# Tracing changes in a nanobody against phosphoglycerate mutase

The target was the glycolytic enzyme 2,3-bisphosphoglycerate-dependent phosphoglycerate mutase: MLQKTSEKPRKSDNVLVLVRHGQSEWNRLNMFTGWKDVGLSEEGEAEAHRAGLLLKEEGLVFDSAFASTLKRAHNTLDIILGELGQGKLPTVKAAALNERDYGQLVGINKEEARKRFGADQVHVWQRSYDIAPPGGESLKDTAARVCPFFDRWIVPELQAGKNVIVVAHGNSLRSLIMELDKLTPEEVQDYSIATATPVIYRVKADGTLVEKRNLAA

The starting binder was a nanobody of 125 residues: EVQLVESGGGLVEAGGSLRLSCVASGLILGAFDMAWFRQVPGQEREFVSHISWDGGSTYYADSVKGRFTISRDNAKNAMYLQMNELKPDDTAVYYCAAGVIADGRLYDPSGSGFWGQGTQVTVSS

Here is the predicted structure of the unmutated complex.
Amino acid sequence: MLQKTSEKPRKSDNVLVLVRHGQSEWNRLNMFTGWKDVGLSEEGEAEAHRAGLLLKEEGLVFDSAFASTLKRAHNTLDIILGELGQGKLPTVKAAALNERDYGQLVGINKEEARKRFGADQVHVWQRSYDIAPPGGESLKDTAARVCPFFDRWIVPELQAGKNVIVVAHGNSLRSLIMELDKLTPEEVQDYSIATATPVIYRVKADGTLVEKRNLAA
Amino acid sequence: EVQLVESGGGLVEAGGSLRLSCVASGLILGAFDMAWFRQVPGQEREFVSHISWDGGSTYYADSVKGRFTISRDNAKNAMYLQMNELKPDDTAVYYCAAGVIADGRLYDPSGSGFWGQGTQVTVSS
């Protein structure tokens, strides 16, 4: 999936950078958000600026940029690109990269949800790979839209030697990283991504993703 | 495996109507912008209409404005094209496509979008 061998190798490596958006207002209020188009909190904006500075210190210049259609994600991307001096870089906004849809849980405070549905049930909906909240998506369902988009729109950019940044969400990125890191359903349940913490993959000249690191770690 | 399957084509007299459907398997259409294109053998593929992932924005080629209506039903994983007041010039193979709209067009710089196999529409005079 990540490697195609039909083309001439390019001479140098490039990078794929994945970033979960900065804290949203509903993250701050401990609420299930999904596709509700909630904006960044003040702290979320500050986190996005720090992520941009971290990437600037790495000396990274991006050729292609992708985000979800949700404003917390594309606003985080805009802030990062601003810090890099790349505010004019065209961006692609795709609903395929939107957060996991939490269905009937959207807009419910997580502590209140635990009281209404039971803590064990809420834990299953939050962490399970293939069990969806009512009217929503499992992580597997999220992957079914995120991974085809990545394969068809993002992988070609990487294979062309471009540096690519993708800003999306906690669960949408977990679904992608599960594929990229070959995590089992059990392993992905314990995997989490901090807000505005860049994850960098080095992409070899033959298109293979190697070396992964978190900048804030 | 991703498949987009068009249906609803056929032979119709000028002035008549047809409704095309595009149904997906292996892909959640509600996560993608969608479009209709058409092609007459020996000619370039012609844009017909597109609709945003949420149905909030639609756009039509001048040749079909006022006669064709694009719609989608994400619960059924489907997109539709209602074609009224059909003319012989509308005769073509109609294709559905899924992708992302950027700069007012379906963004497909490497031919990477998802495309159906097409359905024939023939309008007799």
């Amino acid at each position: 999936m990540l490697q195609k061998t039909s083309e001439k190798p390019r001479k140098s490596d490039n990078v794929l950078v994945l970033v979960r958006h900065g804290q949203s207002e509903w993250n701050r209020l401990n609420m299930f958000t999904g596709w509700k188009d909630v904006g960044l909190s003040e702290e979320g904006e500050a986190e996005a600026h720090r992520a941009g500075l971290l990437l600037k210190e790495e000396g990274l210049v991006f050729d292609s940029a992708f985000a979800s259609t949700l404003k917390r994600a594309h606003n985080t991307l805009d802030i990062i690109l601003g810090e890099l001096g790349q505010g004019k870089l065209p961006t692609v906004k795709a609903a395929a990269l939107n957060e996991r849809d939490y269905g009937q849980l959207v807009g419910i405070n997580k502590e209140e949800a635990r009281k209404r549905f039971g803590a064990d049930q809420v834990h299953v909906w939050q962490r399970s790979y293939d069990i969806a909240p009512p009217g929503g998506e499992s992580l597997k369902d999220t992957a079914a839209r995120v991974c085809p988009f990545f394969d068809r729109w993002i992988v070609p950019e990487l294979q062309a030697g471009k540096n690519v940044i993708v800003v999306a969400h906690g669960n949408s990125l977990r679904s992608l990283i599960m594929e990229l890191d070959k995590l089992t359903p059990e392993e992905v349940q314990d995997y989490s991504i901090a807000t505005a913490t860049p994850v960098i993959y080095r992409v070899k000249a033959d298109g293979t993703l190697v070396e992964k690191r978190n900048l804030a770690a | 495996e991703v498949q987009l399957v068009e249906s609803g084509g056929g032979l119709v007299e000028a002035g008549g109507s047809l409704r095309l459907s595009c149904v997906a398997s292996g892909l959640i259409l509600g996560a993608f912008d969608m479009a209709w294109f058409r092609q007459v053998p020996g000619q370039e593929r012609e844009f017909v209409s597109h609709i945003s992932w949420d149905g909030g924005s639609t756009y039509y080629a001048d040749s079909v404005k006022g006669r064709f209506t694009i719609s989608r039903d994400n619960a059924k994983n489907a997109m539709y094209l209602q074609m009224n007041e059909l003319k012989p010039d509308d005769t073509a193979v109609y294709y559905c496509a899924a992708g992302v709209i950027a700069d007012g067009r379906l963004y497909d710089p490497s031919g990477s979008g998802f495309w159906g196999q097409g359905t024939q529409v023939t309008v007799s005079s």

All structures and binding outcomes here were computed, and none was measured. Numbering is sequential along each chain and follows no antibody scheme.

The site combined a hydrophobic patch (target V92, A94, F149 and W153) with exposed backbone at target A96 and the charged side chain of target R152. The binder's CDR1 loop lay against A96, W53 in its CDR2 rested on target W35, T69 and A95, and its CDR3 covered the patch and reached R152. Each step was made on the running best, initially the starting design.

## Step 1: L27I+A31L+Y107K

Binder L27 grazed target P148, A31 sat against target A96 and R145, and Y107 lay on target V92 and W153. When these changes were introduced, predicted binding declined sharply, and they were dropped.

No reliable pose emerged. Leucine may have crowded position 31, or lysine may have suited the hydrophobic patch poorly.

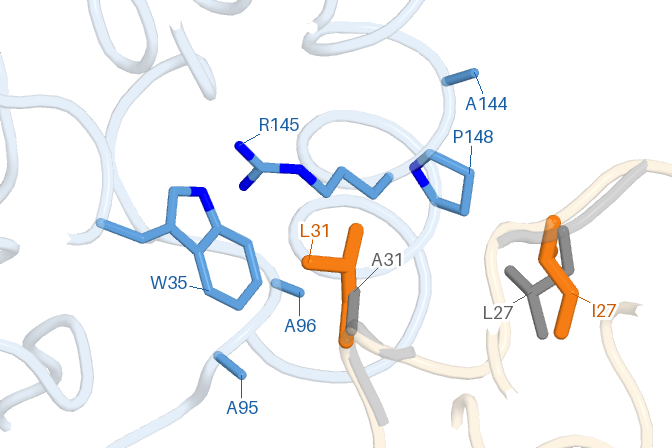
A31L and L27I overlaid on the earlier pose near target A96, R145 and P148, with old side chains gray, new ones orange and target residues blue. These views use one predicted model apiece and draw its polar contacts as dashes; the text follows the consensus of the predictions, so the two can differ.

## Step 2: A31E+F32L+S112L

Binder A31 shared a backbone hydrogen bond with target A96, F32 touched target A96, F149 and W153, and S112 hydrogen-bonded to target R152. Following these changes, modelled binding was greatly reduced.

The variant could not be placed with confidence. Removing an aromatic ring while enlarging two small interface residues plausibly spoiled the fit.

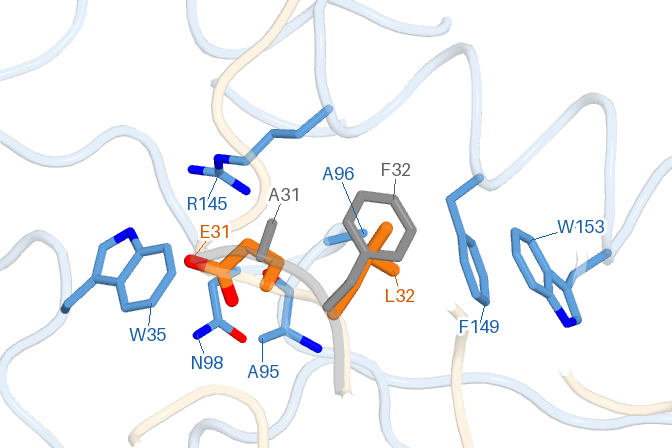
A31E and F32L overlaid on the earlier pose near target A96, R145, F149 and W153.

## Step 3: G111P+S112G

Binder G111 had no lasting contact, while S112 held target R152. With both changes in place, the binder was predicted to bind far more loosely, so the starting design stayed.

There was no trustworthy pose to explain the loss. Proline restricts a backbone and glycine frees it, so the loop's shape may have changed.

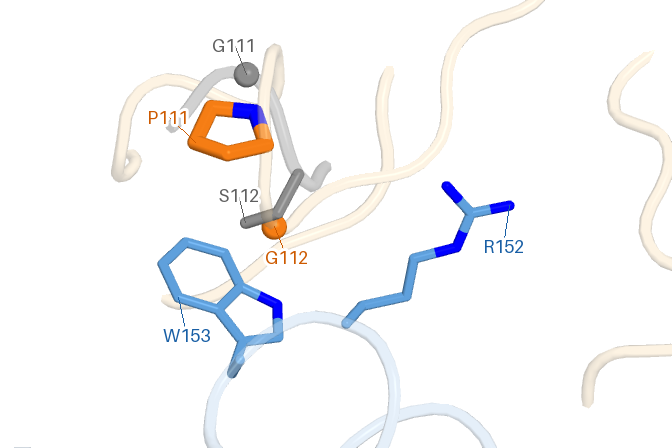
S112G and G111P beside target R152 and W153.

## Step 4: G30R+V100P+S112G

Binder G30 brushed target W35 and A95, V100 rested on target V92, A94 and F149, and S112 bonded to target R152. When this set entered the running best, predicted binding improved, and all three changes were carried forward.

R30 lay against target W35 and formed salt bridges with target D101 and E137. P100 kept valine's contacts and added target W153, while G112 retained a backbone hydrogen bond to R152. Charge pairing and broader hydrophobic packing probably helped, though their shares could not be separated.

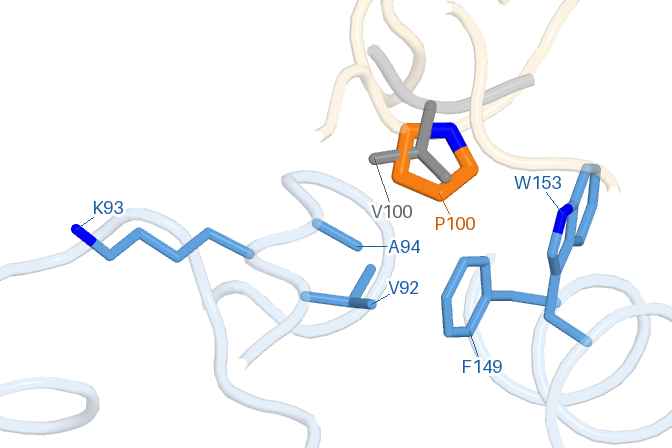
V100P among target V92, A94, F149 and W153.

## Step 5: R30K+A98I+Y107F

Binder R30 paired with target D101 and E137, A98 skimmed target W153, and Y107 covered target V92 and W153. Following these substitutions, computed binding was reduced, and they were discarded.

K30 kept the salt bridges and I98 remained marginal, but F107 lost steady contact. Binder W53 also left target T69, and G112 lost its bond to target R152. This suggested that the trouble lay in how the loops were seated more than in charge pairing.

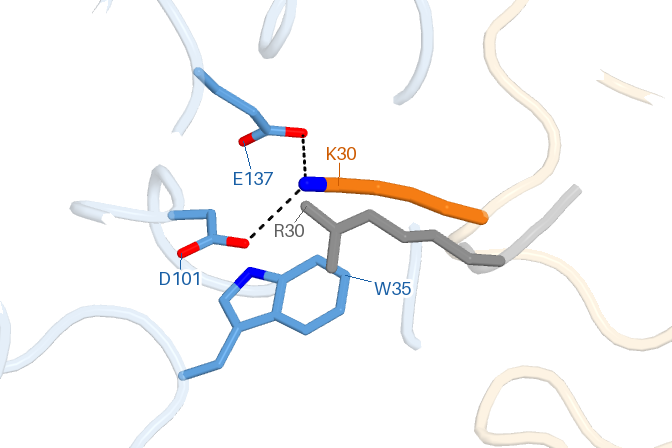
R30K beside target W35, D101 and E137.

## Step 6: A98R+Y107F+F114I

Binder A98 and Y107 sat as before, and F114 leaned on target P148, R152 and W153. Once these changes were made, the binder was expected to bind much more loosely.

No dependable complex was obtained. Arginine may have been too bulky at 98, or the altered side chains at 107 and 114 may have fitted poorly around target W153.

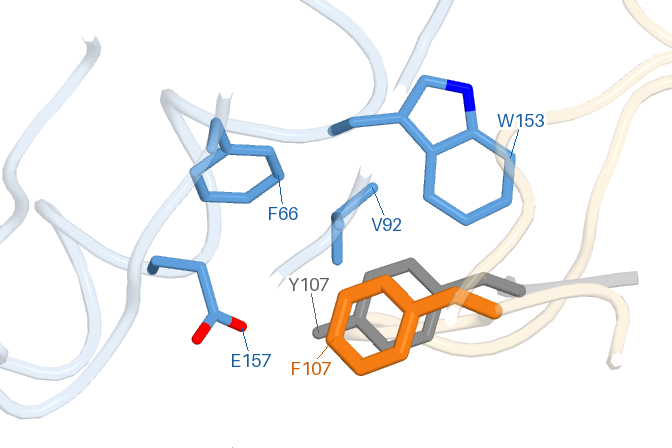
Y107F near target F66, V92, W153 and E157.

## Step 7: R30Y+F32G+G99W

Binder R30 engaged target W35, D101 and E137, F32 met target A96, F149 and W153, and G99 just reached W153. When these changes were introduced, predicted binding fell steeply.

The pose was uncertain. Losing a positive charge, stripping away a ring and putting tryptophan in place of glycine could each have contributed.

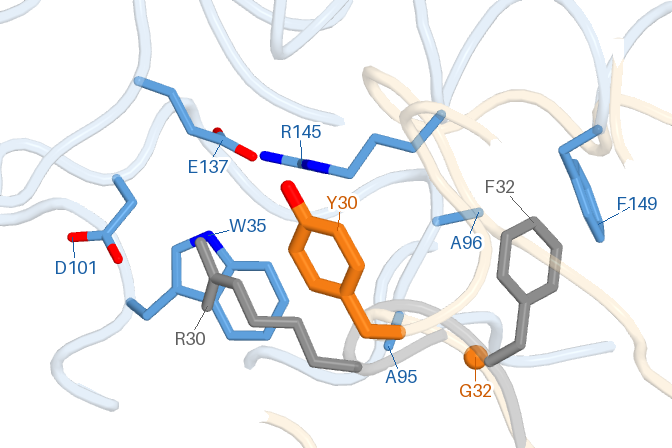
R30Y and F32G overlaid on the earlier pose near target W35, D101, E137 and F149.

## Step 8: L27F+A31V

Binder L27 lightly touched target P148, and A31 nestled against target A96 and R145. Following this pair, modelled binding was essentially unaltered, and the step 4 design remained the running best.

F27 found no stable partner. V31 kept the backbone bond to target A96 and added contact with target W35 and A95. A modestly larger residue seemed tolerable at 31, but the extra contact brought the pair no clear gain.

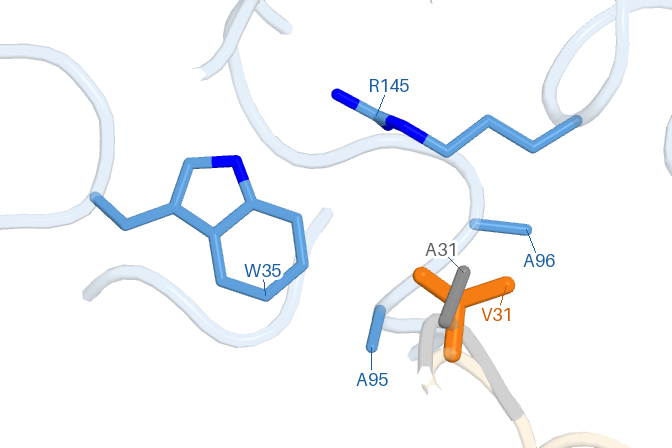
A31V among target W35, A95, A96 and R145.

## Step 9: F32D+S110T+F114Y

Binder F32 lay on the hydrophobic patch, S110 on target P156, and F114 on target P148, R152 and W153. With these changes, the binder was predicted to hold the target far more loosely.

No convincing pose was found. Burying aspartate's charge against nonpolar side chains was a likely cost, although the other changes could not be ruled out.

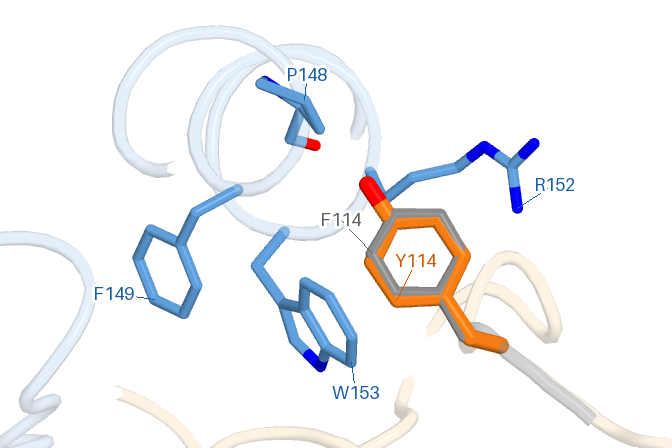
F114Y overlaid on the earlier pose near target P148, F149, R152 and W153.

## Step 10: G111P+G113A

Binder G111 made no steady contact, and the backbone of G113 hydrogen-bonded to target R152. When this pair was introduced, predicted binding improved, giving a new running best.

P111 packed against R152, while A113 only grazed target R152 and W153. Binder A31 gained a backbone bond with target A95, though Y107 lost its bond to W153. Replacing flexible glycines may have steadied the loop. G111P and S112G, unfavorable together in step 3, were now both present, so their effect apparently depended on the surrounding sequence.

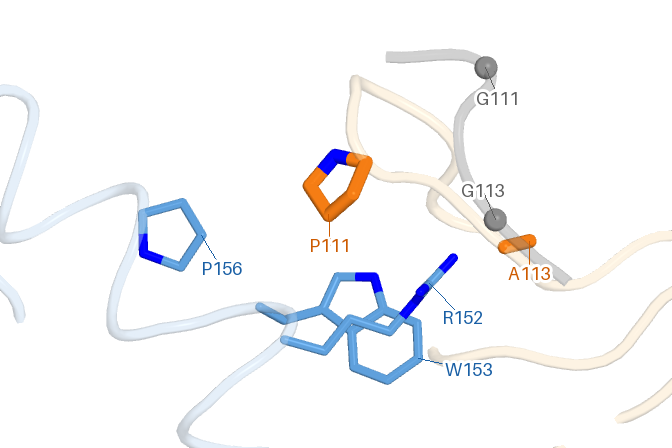
G113A and G111P near target R152, W153 and P156, with the old binder overlaid on the new pose.

## Step 11: A31S+F32I

Binder A31 now shared backbone bonds with target A95 and A96, and F32 rested on target W153. Following these changes, computed binding was reduced, so neither was kept.

S31 lacked the A95 bond, and I32 only brushed target A95 and W153. Branched isoleucine probably substituted poorly for a flat ring.

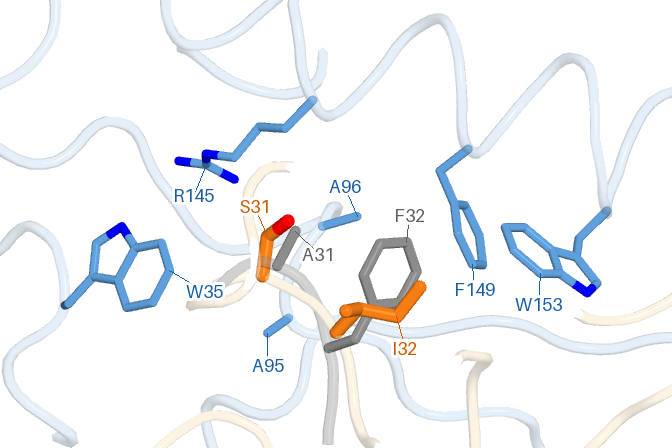
A31S and F32I near target A95, A96, R145 and W153.

## Step 12: F32L+G112F

Binder F32 touched target W153, and the G112 backbone bonded to target R152. Once both were replaced, the binder was expected to bind much more loosely.

The pose shifted. L32 merely skimmed target R145, F112 found no lasting contact, and CDR1 lost its backbone bonds to target A95 and A96 and its salt bridge to target E137. Less bulk at 32 and much more at 112 may have unseated the binder.

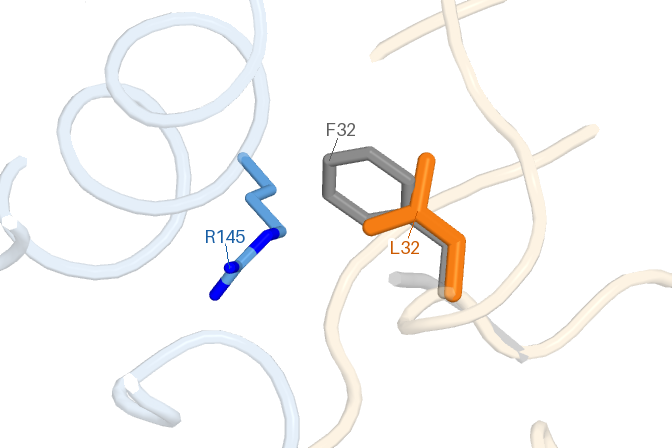
F32L near target R145, with the old binder overlaid on the new pose.

## Step 13: R30S+I101D+G112S

Binder R30 bridged to target D101 and E137, while binder I101 and G112 made backbone bonds to target K93 and R152, respectively. When these changes were introduced, predicted binding declined sharply.

Both backbone bonds survived, but S30 scarcely reached target W35 and formed no salt bridges. Binder F32 also left target W153, and Y107 left target V92. Lost charge pairing was a plausible contributor.

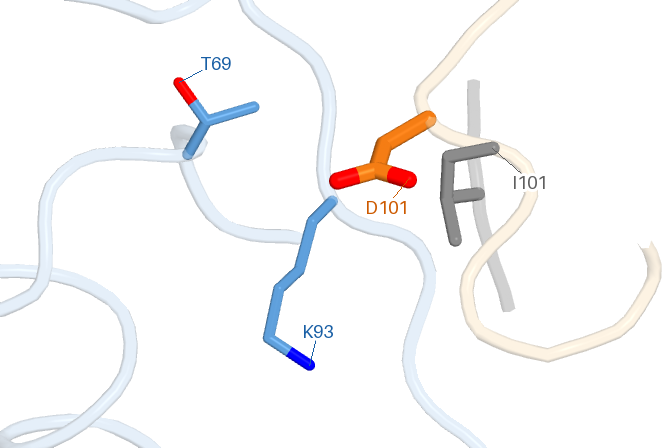
Binder I101D beside target T69 and K93.

## Step 14: I28V+R30G+F32I

Binder I28 grazed target A144 and R145, R30 held target W35 and the acidic pair, and F32 met target W153. Following these changes, modelled binding was greatly reduced.

The binder shifted, V28 and G30 made no stable contact, I32 hardly met W153, and binder W53 parted from target T69. Weakening positions 30 and 32 together probably left CDR1 poorly anchored.

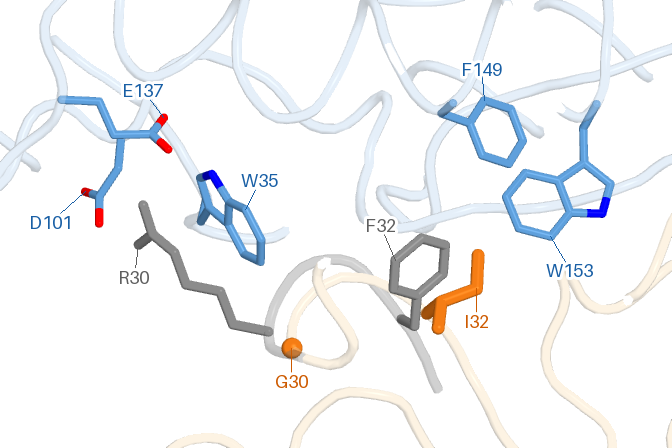
R30G and F32I near target W35, D101, E137 and W153.

## Step 15: P100V+G112A

Binder P100 covered target V92, A94, F149 and W153, and G112 bonded to target R152. With this pair in place, the binder was predicted to bind more loosely, and the running best stood.

V100 touched only F149 and W153, and neighboring binder I101 lost its backbone bond to target K93. A112 kept the R152 bond. In this setting, proline may have helped hold CDR3 against the target's strand, though the alanine could also have mattered.

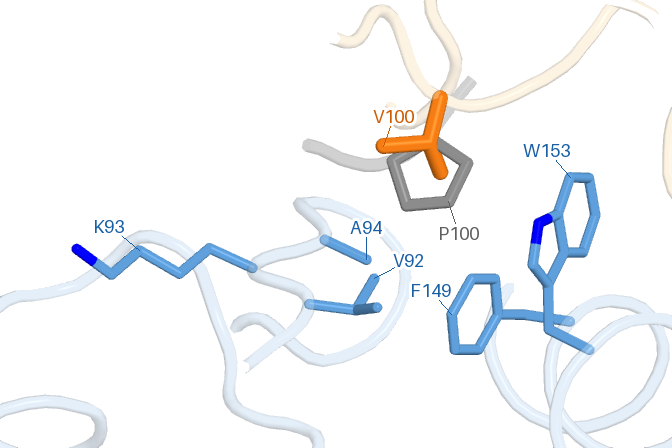
P100V among target V92, K93, A94, F149 and W153.

## The final design: G30R+V100P+G111P+S112G+G113A

The overall best came from step 10 and was predicted to bind far better than the start, with a confidently modelled interface: EVQLVESGGGLVEAGGSLRLSCVASGLILRAFDMAWFRQVPGQEREFVSHISWDGGSTYYADSVKGRFTISRDNAKNAMYLQMNELKPDDTAVYYCAAGPIADGRLYDPSPGAFWGQGTQVTVSS

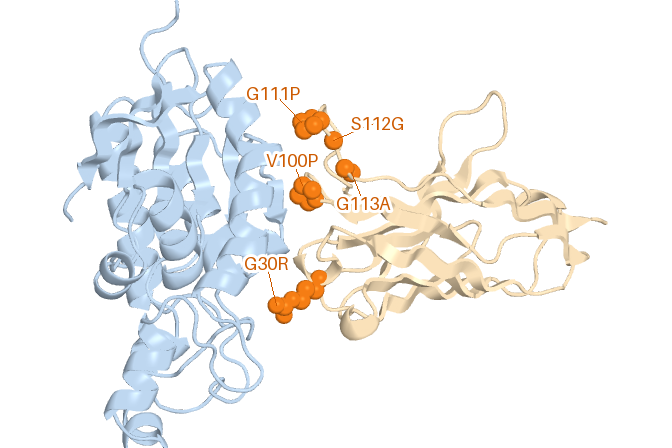
The final complex, with the target pale blue, the binder pale orange and changed side chains as orange spheres.

In the binder's CDR1, the predictions favored a long, positive side chain at 30 to reach target D101 and E137, a small nonpolar residue at 31 whose backbone paired with target A95 and A96, and phenylalanine at 32 against target W153. Binder W53, never varied, packed against target W35, T69 and A95.

In CDR3, they favored proline at 100 on the hydrophobic patch, backbone pairing from 101 to target K93, and the rings of Y107 and F114 around target W153. Proline, glycine and alanine at 111 to 113 suited the surface by target R152.

Because every step combined changes, these preferences remained inferences. The predictions disfavored designs that removed the charge at 30, replaced the aromatic residues at 32, 107 or 114, or put large side chains at 31 or 112.